# Side-chain changes in a minibinder against a DUF5666 domain-containing protein

The target is a DUF5666 domain-containing protein from a Pseudomonadota bacterium, and the sequence used here may be a single domain of it.

Target sequence: MFNRKGALLSLSLLLTAPLAVAHHSTANFDQTKEQTITGVVSYFAFTNPHSYIDLEATADPQSGKAEPYKVFAPGRVLLIRYDWLLPDLKAGDKVTITGAPDRKDPHFMYLKSITFASGKVWQRSQQIPE

Starting minibinder, 80 residues: SDDADSDAERRARYIRRMRILLQELLRRAQALPGRDDLVRQARNALTDTNRLAAGGANDWIRPFTERVDKLDTAIEEAEQ

Computed backbone of the complex, before any changes:
Amino acid sequence: MFNRKGALLSLSLLLTAPLAVAHHSTANFDQTKEQTITGVVSYFAFTNPHSYIDLEATADPQSGKAEPYKVFAPGRVLLIRYDWLLPDLKAGDKVTITGAPDRKDPHFMYLKSITFASGKVWQRSQQIPE
Amino acid sequence: SDDADSDAERRARYIRRMRILLQELLRRAQALPGRDDLVRQARNALTDTNRLAAGGANDWIRPFTERVDKLDTAIEEAEQ
């Protein structure tokens, strides 16, 4: 029991490293950069603590080849607070998204703005917590 | 979209959407065994939308949003 208390403290320190990584999950996005993609929504999750948009999109209008992207967004309660009227996004909707790319894989992004097929634009306020 | 509507229209839309969400959260909390605390929080927040709808000032919006956000997350976690 006594040596296990010391081992548990060491193990707890190792566990805090994974918790620190999880706590930094939104920090995985480079908020100093912007990436614009255009494509077709495959799924929208309107959930808490985060919403997300899956889409087949391209960042290179010259390529013509769509790739899967996942765009993270604030949770549904915060989206209500900031008065976005995201129309019910559904599979097949055409959108243009600007967001912060993930530092390791730019196919993951954090939403800064979205332009709907109608031409309506929603922009994430700088005041919205992650 | 952005800021074309009056403050009153945005306030009414926020309250309407919060009431719809809170009604869903109350129903879900009522289905959770042993979580009368979550039921009370959802019921109290829903009741408070009536008082807040009658007011004119918007300084309550940030703390109320934070309260509902925590409640939504807590209910989702309790359903795991």

The site centres on a target helix where nonpolar Val77 and Ile80 lie between positively charged Arg76 and Arg81. The surrounding target loops include Asn48 and Pro49, Asp83 to Leu86, and the C-terminal tail, Ile128 to Glu130. The binder meets this surface with helices 1 and 3.

Every structure and every effect on binding described here is computed rather than measured. Each round changes the running best binder, which at first is the starting design.

## Round 1: Arg13→Gln and Thr65→His

The predicted outcome of Arg13→Gln with Thr65→His is a large loss of binding. Arg13 in binder helix 1 forms a salt bridge with target Asp83, while Thr65 in helix 3 rests against target Arg81. The variant cannot be placed reliably on the target. Glutamine removes a complementary charge and histidine adds bulk, so either could be responsible. Both are dropped.

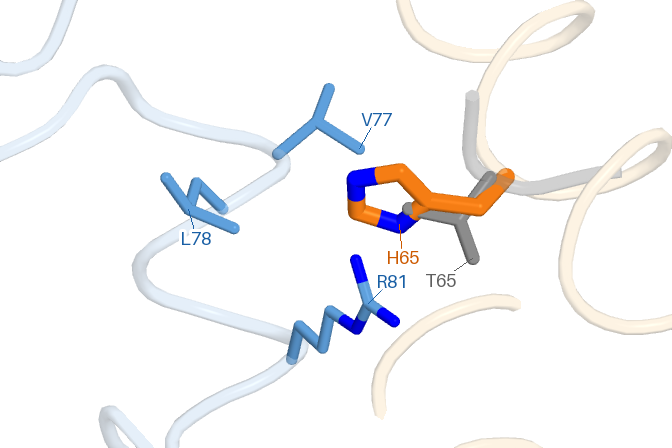
Thr65→His, with the old side chain in gray, the new one in orange, and target Val77, Leu78 and Arg81 in blue. Dashes in these pictures mark polar contacts in a single prediction; only those that persist from model to model count as bonds in the text.

## Round 2: Leu21→His

When Leu21→His is introduced into the running best, predicted binding is greatly weakened. This helix 1 leucine lies against target Arg76 and Ile80, and with histidine no dependable binding arrangement emerges. A polar ring is probably a poor match for isoleucine and the hydrocarbon stem of arginine. Leucine stays.

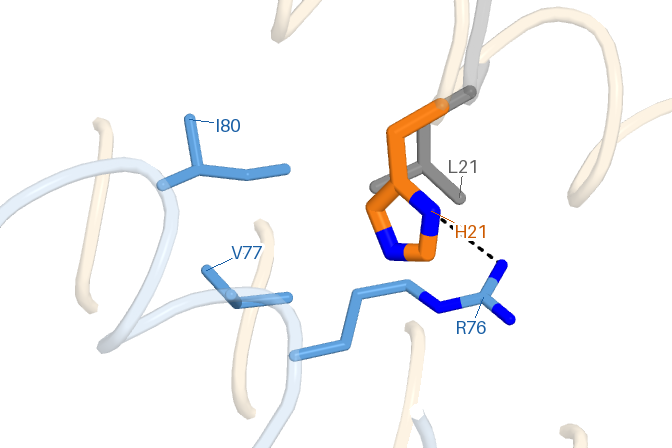
Leu21→His beside target Arg76, Val77 and Ile80.

## Round 3: Asp69→Glu

Relative to the running best, Asp69→Glu is predicted to disfavor complex formation. Asp69 in binder helix 3 hydrogen-bonds to target Asn48 and touches Val77. Glutamate keeps only the Val77 contact, while binder Asp72 loses its packing on Asn48 and binder Thr73 its hydrogen bond there. With the charge unchanged, the extra length is the likely problem. Aspartate is retained.

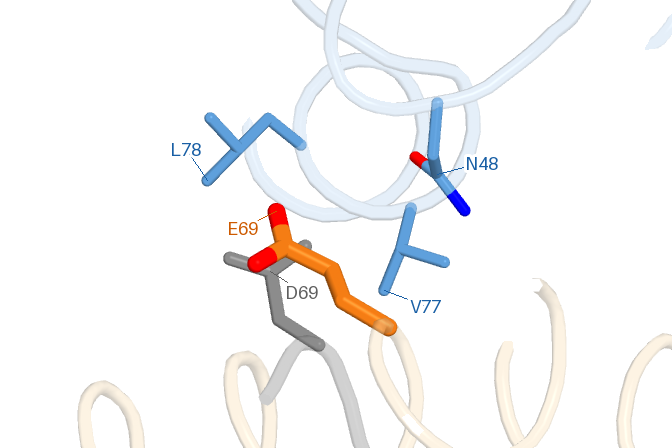
Asp69→Glu with target Asn48, Val77 and Leu78.

## Round 4: Asp2→Asn and Arg62→Ser

For Asp2→Asn with Arg62→Ser, computed affinity improves over the running best. Binder position 2, in a loop, makes no lasting target contact in either form. Arg62 in helix 3 has none either, but serine there hydrogen-bonds to target Glu130. A short hydroxyl side chain positioned to meet the tail plausibly explains the gain, though neither change is tested alone. Both are carried forward.

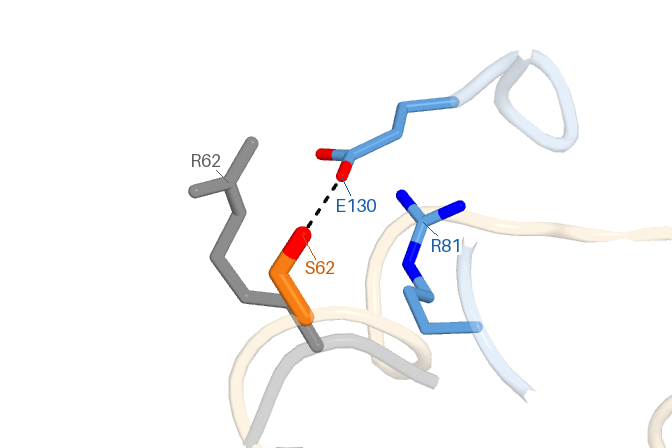
Arg62→Ser near target Arg81 and Glu130.

## Round 5: Arg17→Val

Consider Arg17→Val: predicted affinity is sharply lowered relative to the running best. From binder helix 1, Arg17 lies against target Ile80, pairs with the charge of Asp83 and hydrogen-bonds to the Trp84 backbone. Valine has neither the reach nor the polar group for these roles, which probably explains why no credible complex is obtained. Arginine stays.

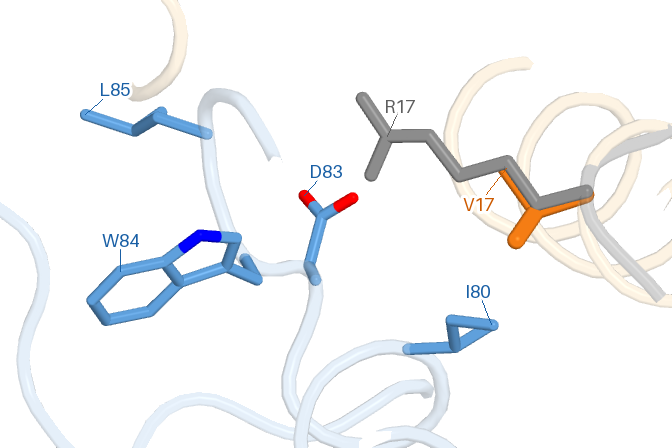
Arg17→Val, laid onto the earlier design's pose, with target Ile80, Asp83, Trp84 and Leu85.

## Round 6: Ser62→Asn and Val68→Ile

The expected outcome of Ser62→Asn with Val68→Ile, both in helix 3, is no real change in binding. Binder position 62 trades its hydrogen bond to target Glu130 for one to Arg81, and isoleucine at 68 touches target Val77 as valine does. One polar contact may simply stand in for the other. Neither change is adopted.

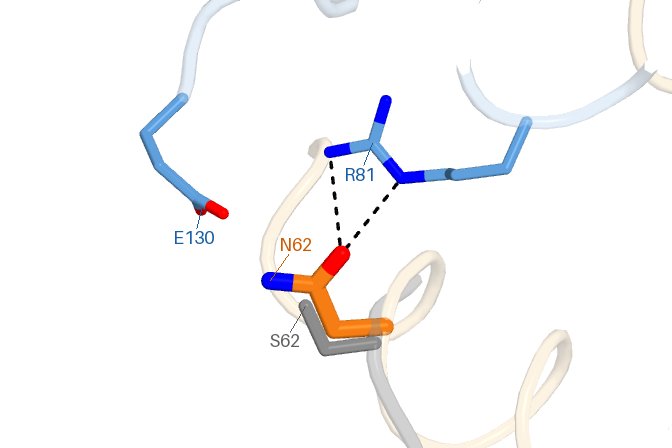
Ser62→Asn with target Arg81 and Glu130.

## Round 7: Leu25→Tyr

When Leu25→Tyr is introduced, modelled binding is left essentially unchanged. This helix 1 leucine only grazes target Arg76, and tyrosine merely brushes Arg76 and Val77, suggesting a peripheral position. Elsewhere, binder Thr65 gains contact with target Val77, while binder Asp69 loses a backbone hydrogen bond and Thr73 a hydrogen bond, both to target Asn48. The running best keeps leucine.

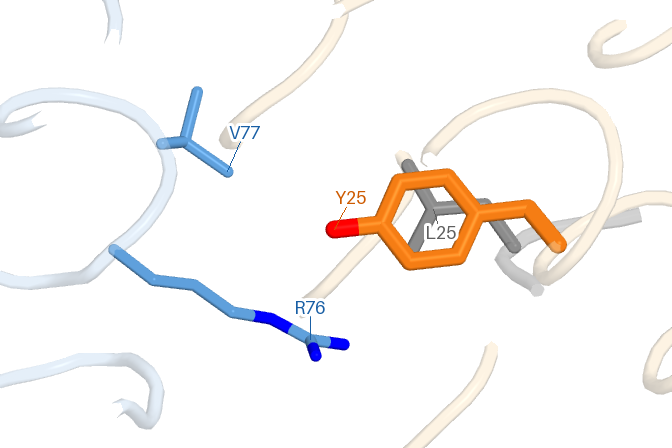
Leu25→Tyr beside target Arg76 and Val77.

## Round 8: Trp60→Arg and Glu76→Asn

Relative to the running best, Trp60→Arg with Glu76→Asn is predicted to favor complex formation. In a binder loop, Trp60 has no stable target contact, whereas arginine lies against target Glu130. In binder helix 3, Glu76 scarcely reaches target Asn48, whereas asparagine hydrogen-bonds to its backbone. Binder Ile61 also gains packing and a backbone hydrogen bond with Glu130, as binder Asn58 loses its contact there.

A positive charge near the acidic tail and an amide able to donate a hydrogen bond could each help, and their shares cannot be separated. Both changes are carried forward.

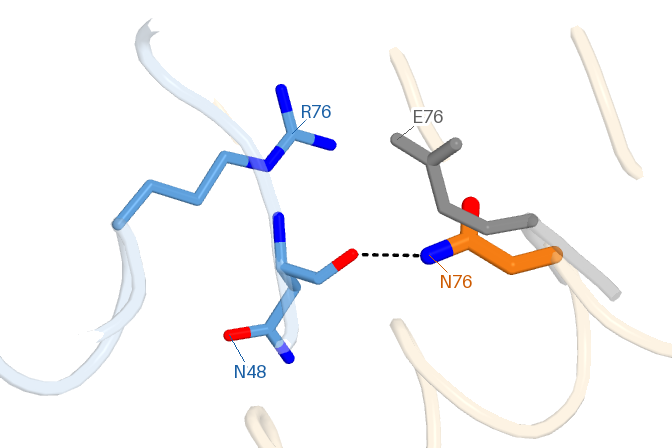
Binder Glu76→Asn with target Asn48 and Arg76.

## Round 9: Arg11→Phe and Leu21→Gln

For Arg11→Phe with Leu21→Gln, both in helix 1, predicted affinity declines steeply. In the running best, binder Arg11 hydrogen-bonds to the backbone of target Glu130, and binder Leu21 rests on target Arg76. The variant's placement is too uncertain to read contacts from. Phenylalanine cannot supply that hydrogen bond, and glutamine, like histidine earlier, makes position 21 polar, so both may contribute. Neither is kept.

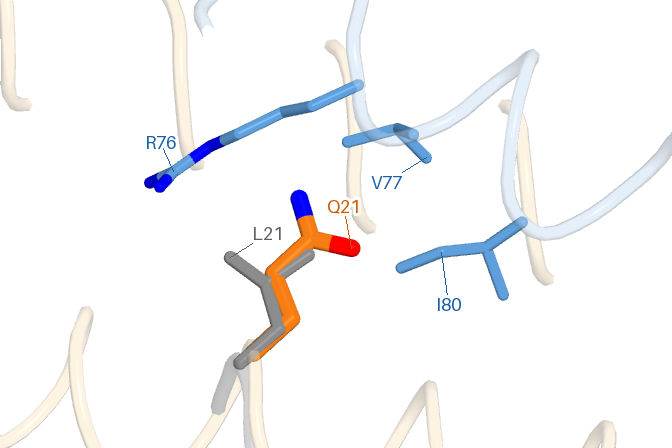
Leu21→Gln, superimposed on the earlier design's pose, with target Arg76, Val77 and Ile80.

## Round 10: Pro63→Ser and Asp69→Asn

Consider Pro63→Ser with Asp69→Asn, both in helix 3: computed affinity is neither raised nor lowered. Serine gives up proline's marginal contact with target Glu130. Asparagine preserves aspartate's hydrogen bond to target Asn48 and its packing on Val77, although binder Thr73 loses its bond to Asn48. Set beside the glutamate result, this suggests that length and hydrogen bonding matter more than charge at position 69. The running best stands.

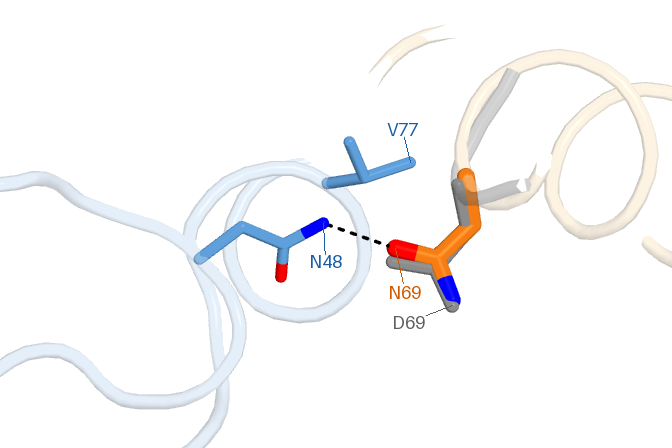
Asp69→Asn next to target Asn48 and Val77.

## Round 11: Arg10→Tyr and Tyr14→Arg

The predicted outcome of Arg10→Tyr with Tyr14→Arg is a large loss of binding. In helix 1 of the running best, Arg10 touches target Ile128, and Tyr14 spans target Ile80, Arg81 and Ile128. The swap yields no trustworthy complex. Replacing a broad aromatic ring with a positive charge beside Arg81 is a plausible cause, although position 10 may share the blame. The swap is discarded.

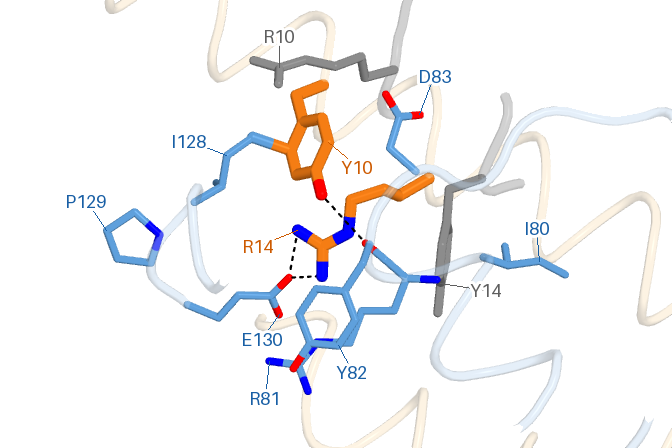
Tyr14→Arg and Arg10→Tyr among target residues including Ile80, Arg81, Asp83 and Ile128.

## Round 12: Ile61→Tyr and Val68→Ile

When Ile61→Tyr and Val68→Ile are introduced into helix 3, predicted binding stays about the same. Tyrosine keeps the contact with target Arg81 and the backbone hydrogen bond to Glu130, but shifts its packing from Glu130 to Ile128. Binder position 68 still meets target Val77. Binder Arg10 gains a salt bridge to target Asp83, and binder Arg11 reaches target Ile128 and the Pro129 backbone. Why these additions bring no benefit is unclear. Neither change is kept.

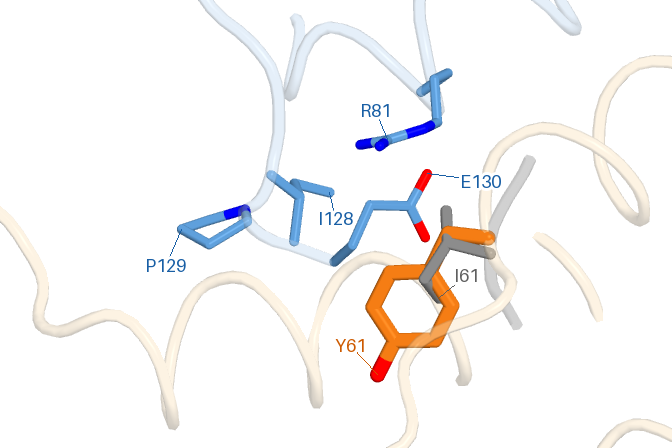
Ile61→Tyr with target Arg81, Ile128, Pro129 and Glu130.

## Round 13: Thr73→Leu

Relative to the running best, Thr73→Leu is expected to favor complex formation. This helix 3 threonine hydrogen-bonds to target Asn48, while leucine instead settles against both Asn48 and Pro49. Covering the nonpolar proline ring appears to be worth more than a hydrogen bond for which water can compete. Leucine is carried forward.

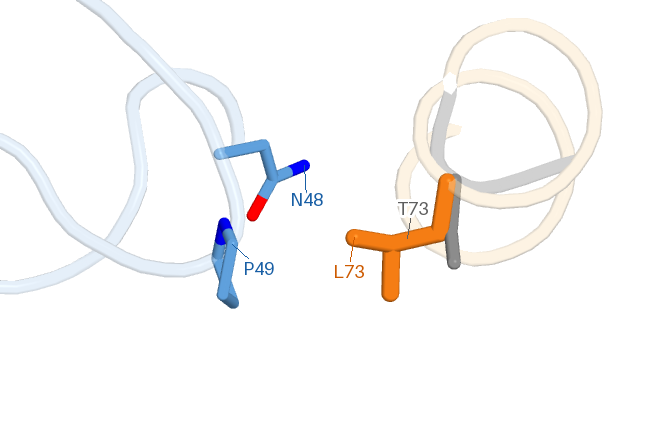
Thr73→Leu beside target Asn48 and Pro49.

## Round 14: Val68→Thr

For Val68→Thr, computed affinity shows no real departure from the running best. Threonine resembles valine in shape and preserves this helix 3 contact with target Val77. Together with the isoleucine variants, this suggests that several β-branched side chains fit here, even one with a hydroxyl. Valine remains.

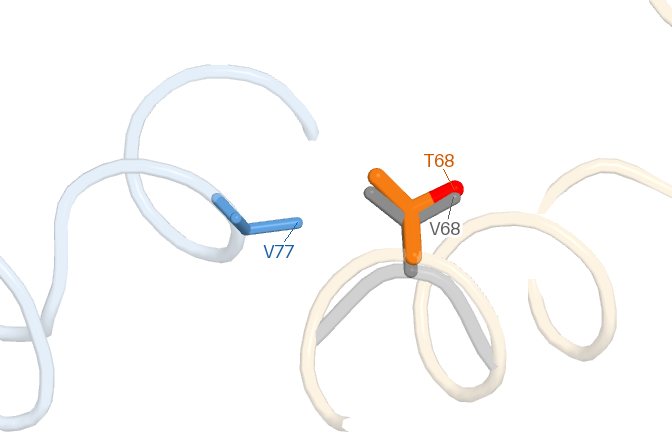
Val68→Thr with target Val77.

## Round 15: Ile61→Tyr and Leu73→Thr

Consider Ile61→Tyr with Leu73→Thr: predicted affinity is lowered relative to the running best. Tyrosine again moves its packing from target Glu130 to Ile128, and binder Arg11 again reaches target Ile128 and the Pro129 backbone. Threonine loses leucine's contact with target Pro49 and only skims Asn48. Rounds 12 and 13 point to the removal of leucine as the likelier cause. Both changes are dropped.

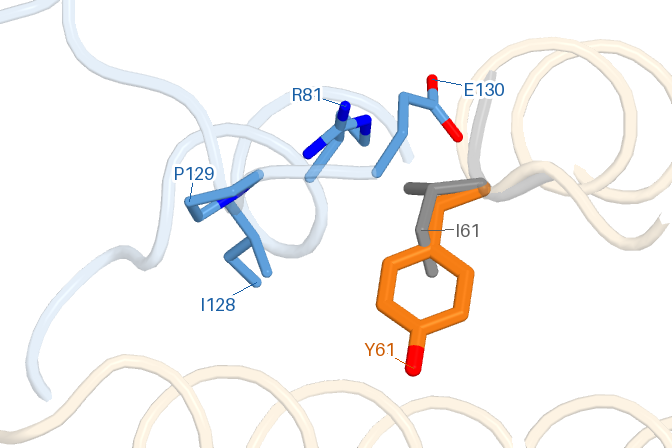
Ile61→Tyr near target Arg81, Ile128, Pro129 and Glu130.

## Round 16: Ile61→Ala

The modelled outcome of Ile61→Ala is no real change in binding. Alanine stops packing against target Glu130, but keeps the backbone hydrogen bond to it and still touches Arg81. Binder Arg10 also loses contact with target Ile128. Bulk at position 61 seems dispensable, perhaps because a backbone bond needs no particular side chain. The running best keeps isoleucine.

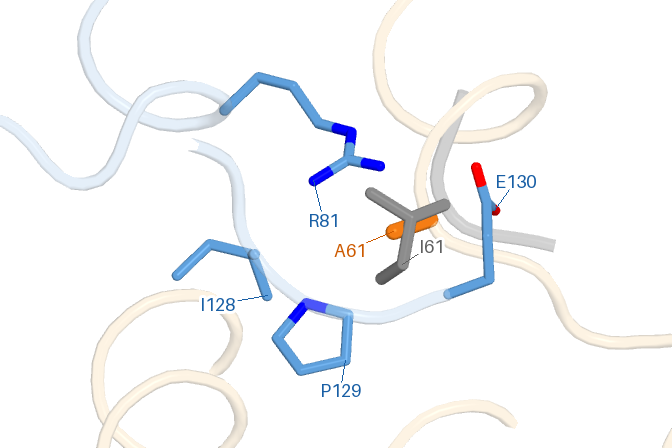
Ile61→Ala alongside target Arg81, Ile128, Pro129 and Glu130.

## Round 17: Thr65→Ser and Asp69→Val

When Thr65→Ser and Asp69→Val are introduced into helix 3, predicted binding is weakened. Threonine sits against target Val77 and Arg81, which the smaller serine hardly reaches. Valine at 69 still touches Val77 but cannot form aspartate's hydrogen bond to target Asn48. Binder Ile61 and Asp72 lose packing on target Glu130 and Val77, respectively, and binder Asn76 loses its bond to the Asn48 backbone. A new salt bridge from binder Arg10 to target Asp83 apparently fails to compensate. Either change could be responsible, and neither is kept.

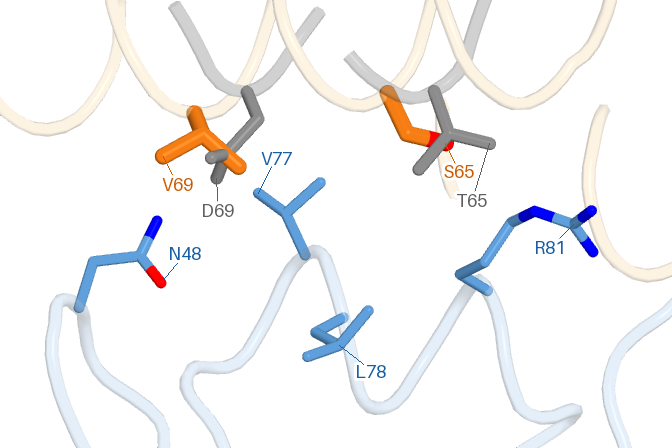
Thr65→Ser and Asp69→Val with target Asn48, Val77, Leu78 and Arg81.

## Round 18: Leu21→Gly and Ile61→Ser

Relative to the running best, Leu21→Gly with Ile61→Ser is predicted to strongly disfavor complex formation. Beforehand, binder Leu21 contacts target Arg76, and binder Ile61 contacts target Arg81 and Glu130. Afterwards, no reliable binding mode is found. Glycine removes the side chain and tends to destabilize helices. Since position 61 tolerates alanine, glycine is the stronger suspect, though serine is not tested alone. Both are discarded.

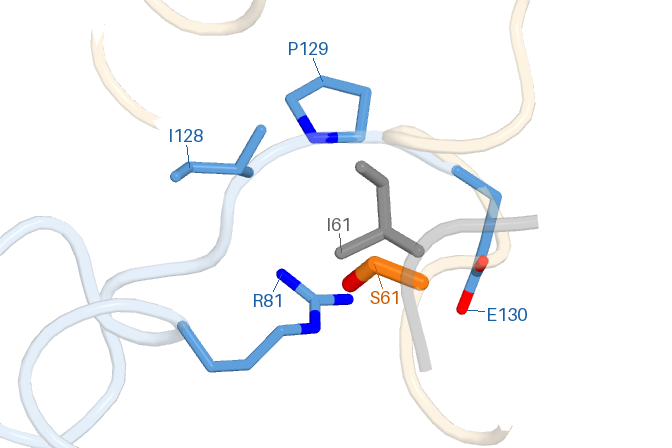
Ile61→Ser, overlaid on the earlier design's pose, with target Arg81, Ile128, Pro129 and Glu130.

## The resulting design

The overall best is the design from round 13, carrying Asp2→Asn, Trp60→Arg, Arg62→Ser, Thr73→Leu and Glu76→Asn. Its predicted binding is far better than that of the starting design, and its interface is modelled with confidence.

Final sequence: SNDADSDAERRARYIRRMRILLQELLRRAQALPGRDDLVRQARNALTDTNRLAAGGANDRISPFTERVDKLDLAINEAEQ

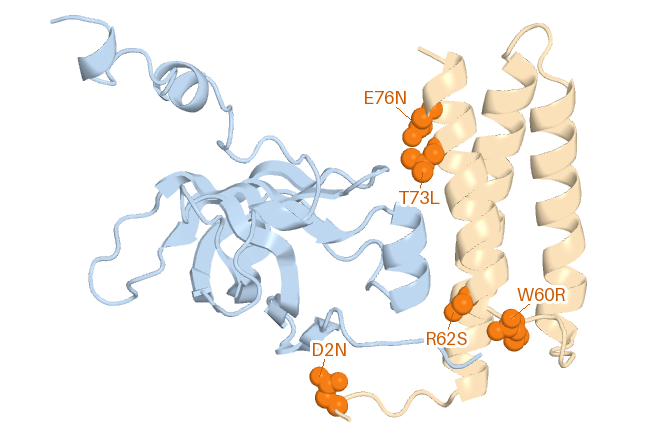
The whole final complex, with the target in pale blue, the binder in pale orange and the side chains that differ from the start as orange spheres.

## What this target wants from a binder

On binder helix 1, the predictions favor a long, positive arginine at 17 to reach target Asp83 and the neighbouring backbone, and a nonpolar leucine at 21 against target Arg76. Single changes support both. Paired changes also suggest keeping aromatic Tyr14 over target Ile80 and Arg81, and Arg13 beside target Asp83. Binder Met18 on target Ile80, and the salt bridges from binder Glu24 and Asp72 to target Arg76, belong to the interface but are untested.

On helix 3, the predictions favor leucine at 73 against target Pro49, and a short hydrogen-bonding side chain, aspartate or asparagine, at 69 facing target Asn48. With less certainty, they favor serine or asparagine at 62, threonine at 65 and asparagine at 76. Binder Arg60 arrives together with Asn76, but its contact with target Glu130 does not persist in the final interface. Binder positions 25, 61 and 68 accept some variety without predicted gain.

The predictions argue against trading arginine at 17 for a short nonpolar residue, placing a polar residue or glycine at 21, and lengthening the side chain at 69 or removing its polar group. They favor keeping helix 1 intact while refining how helix 3 meets the target's loops.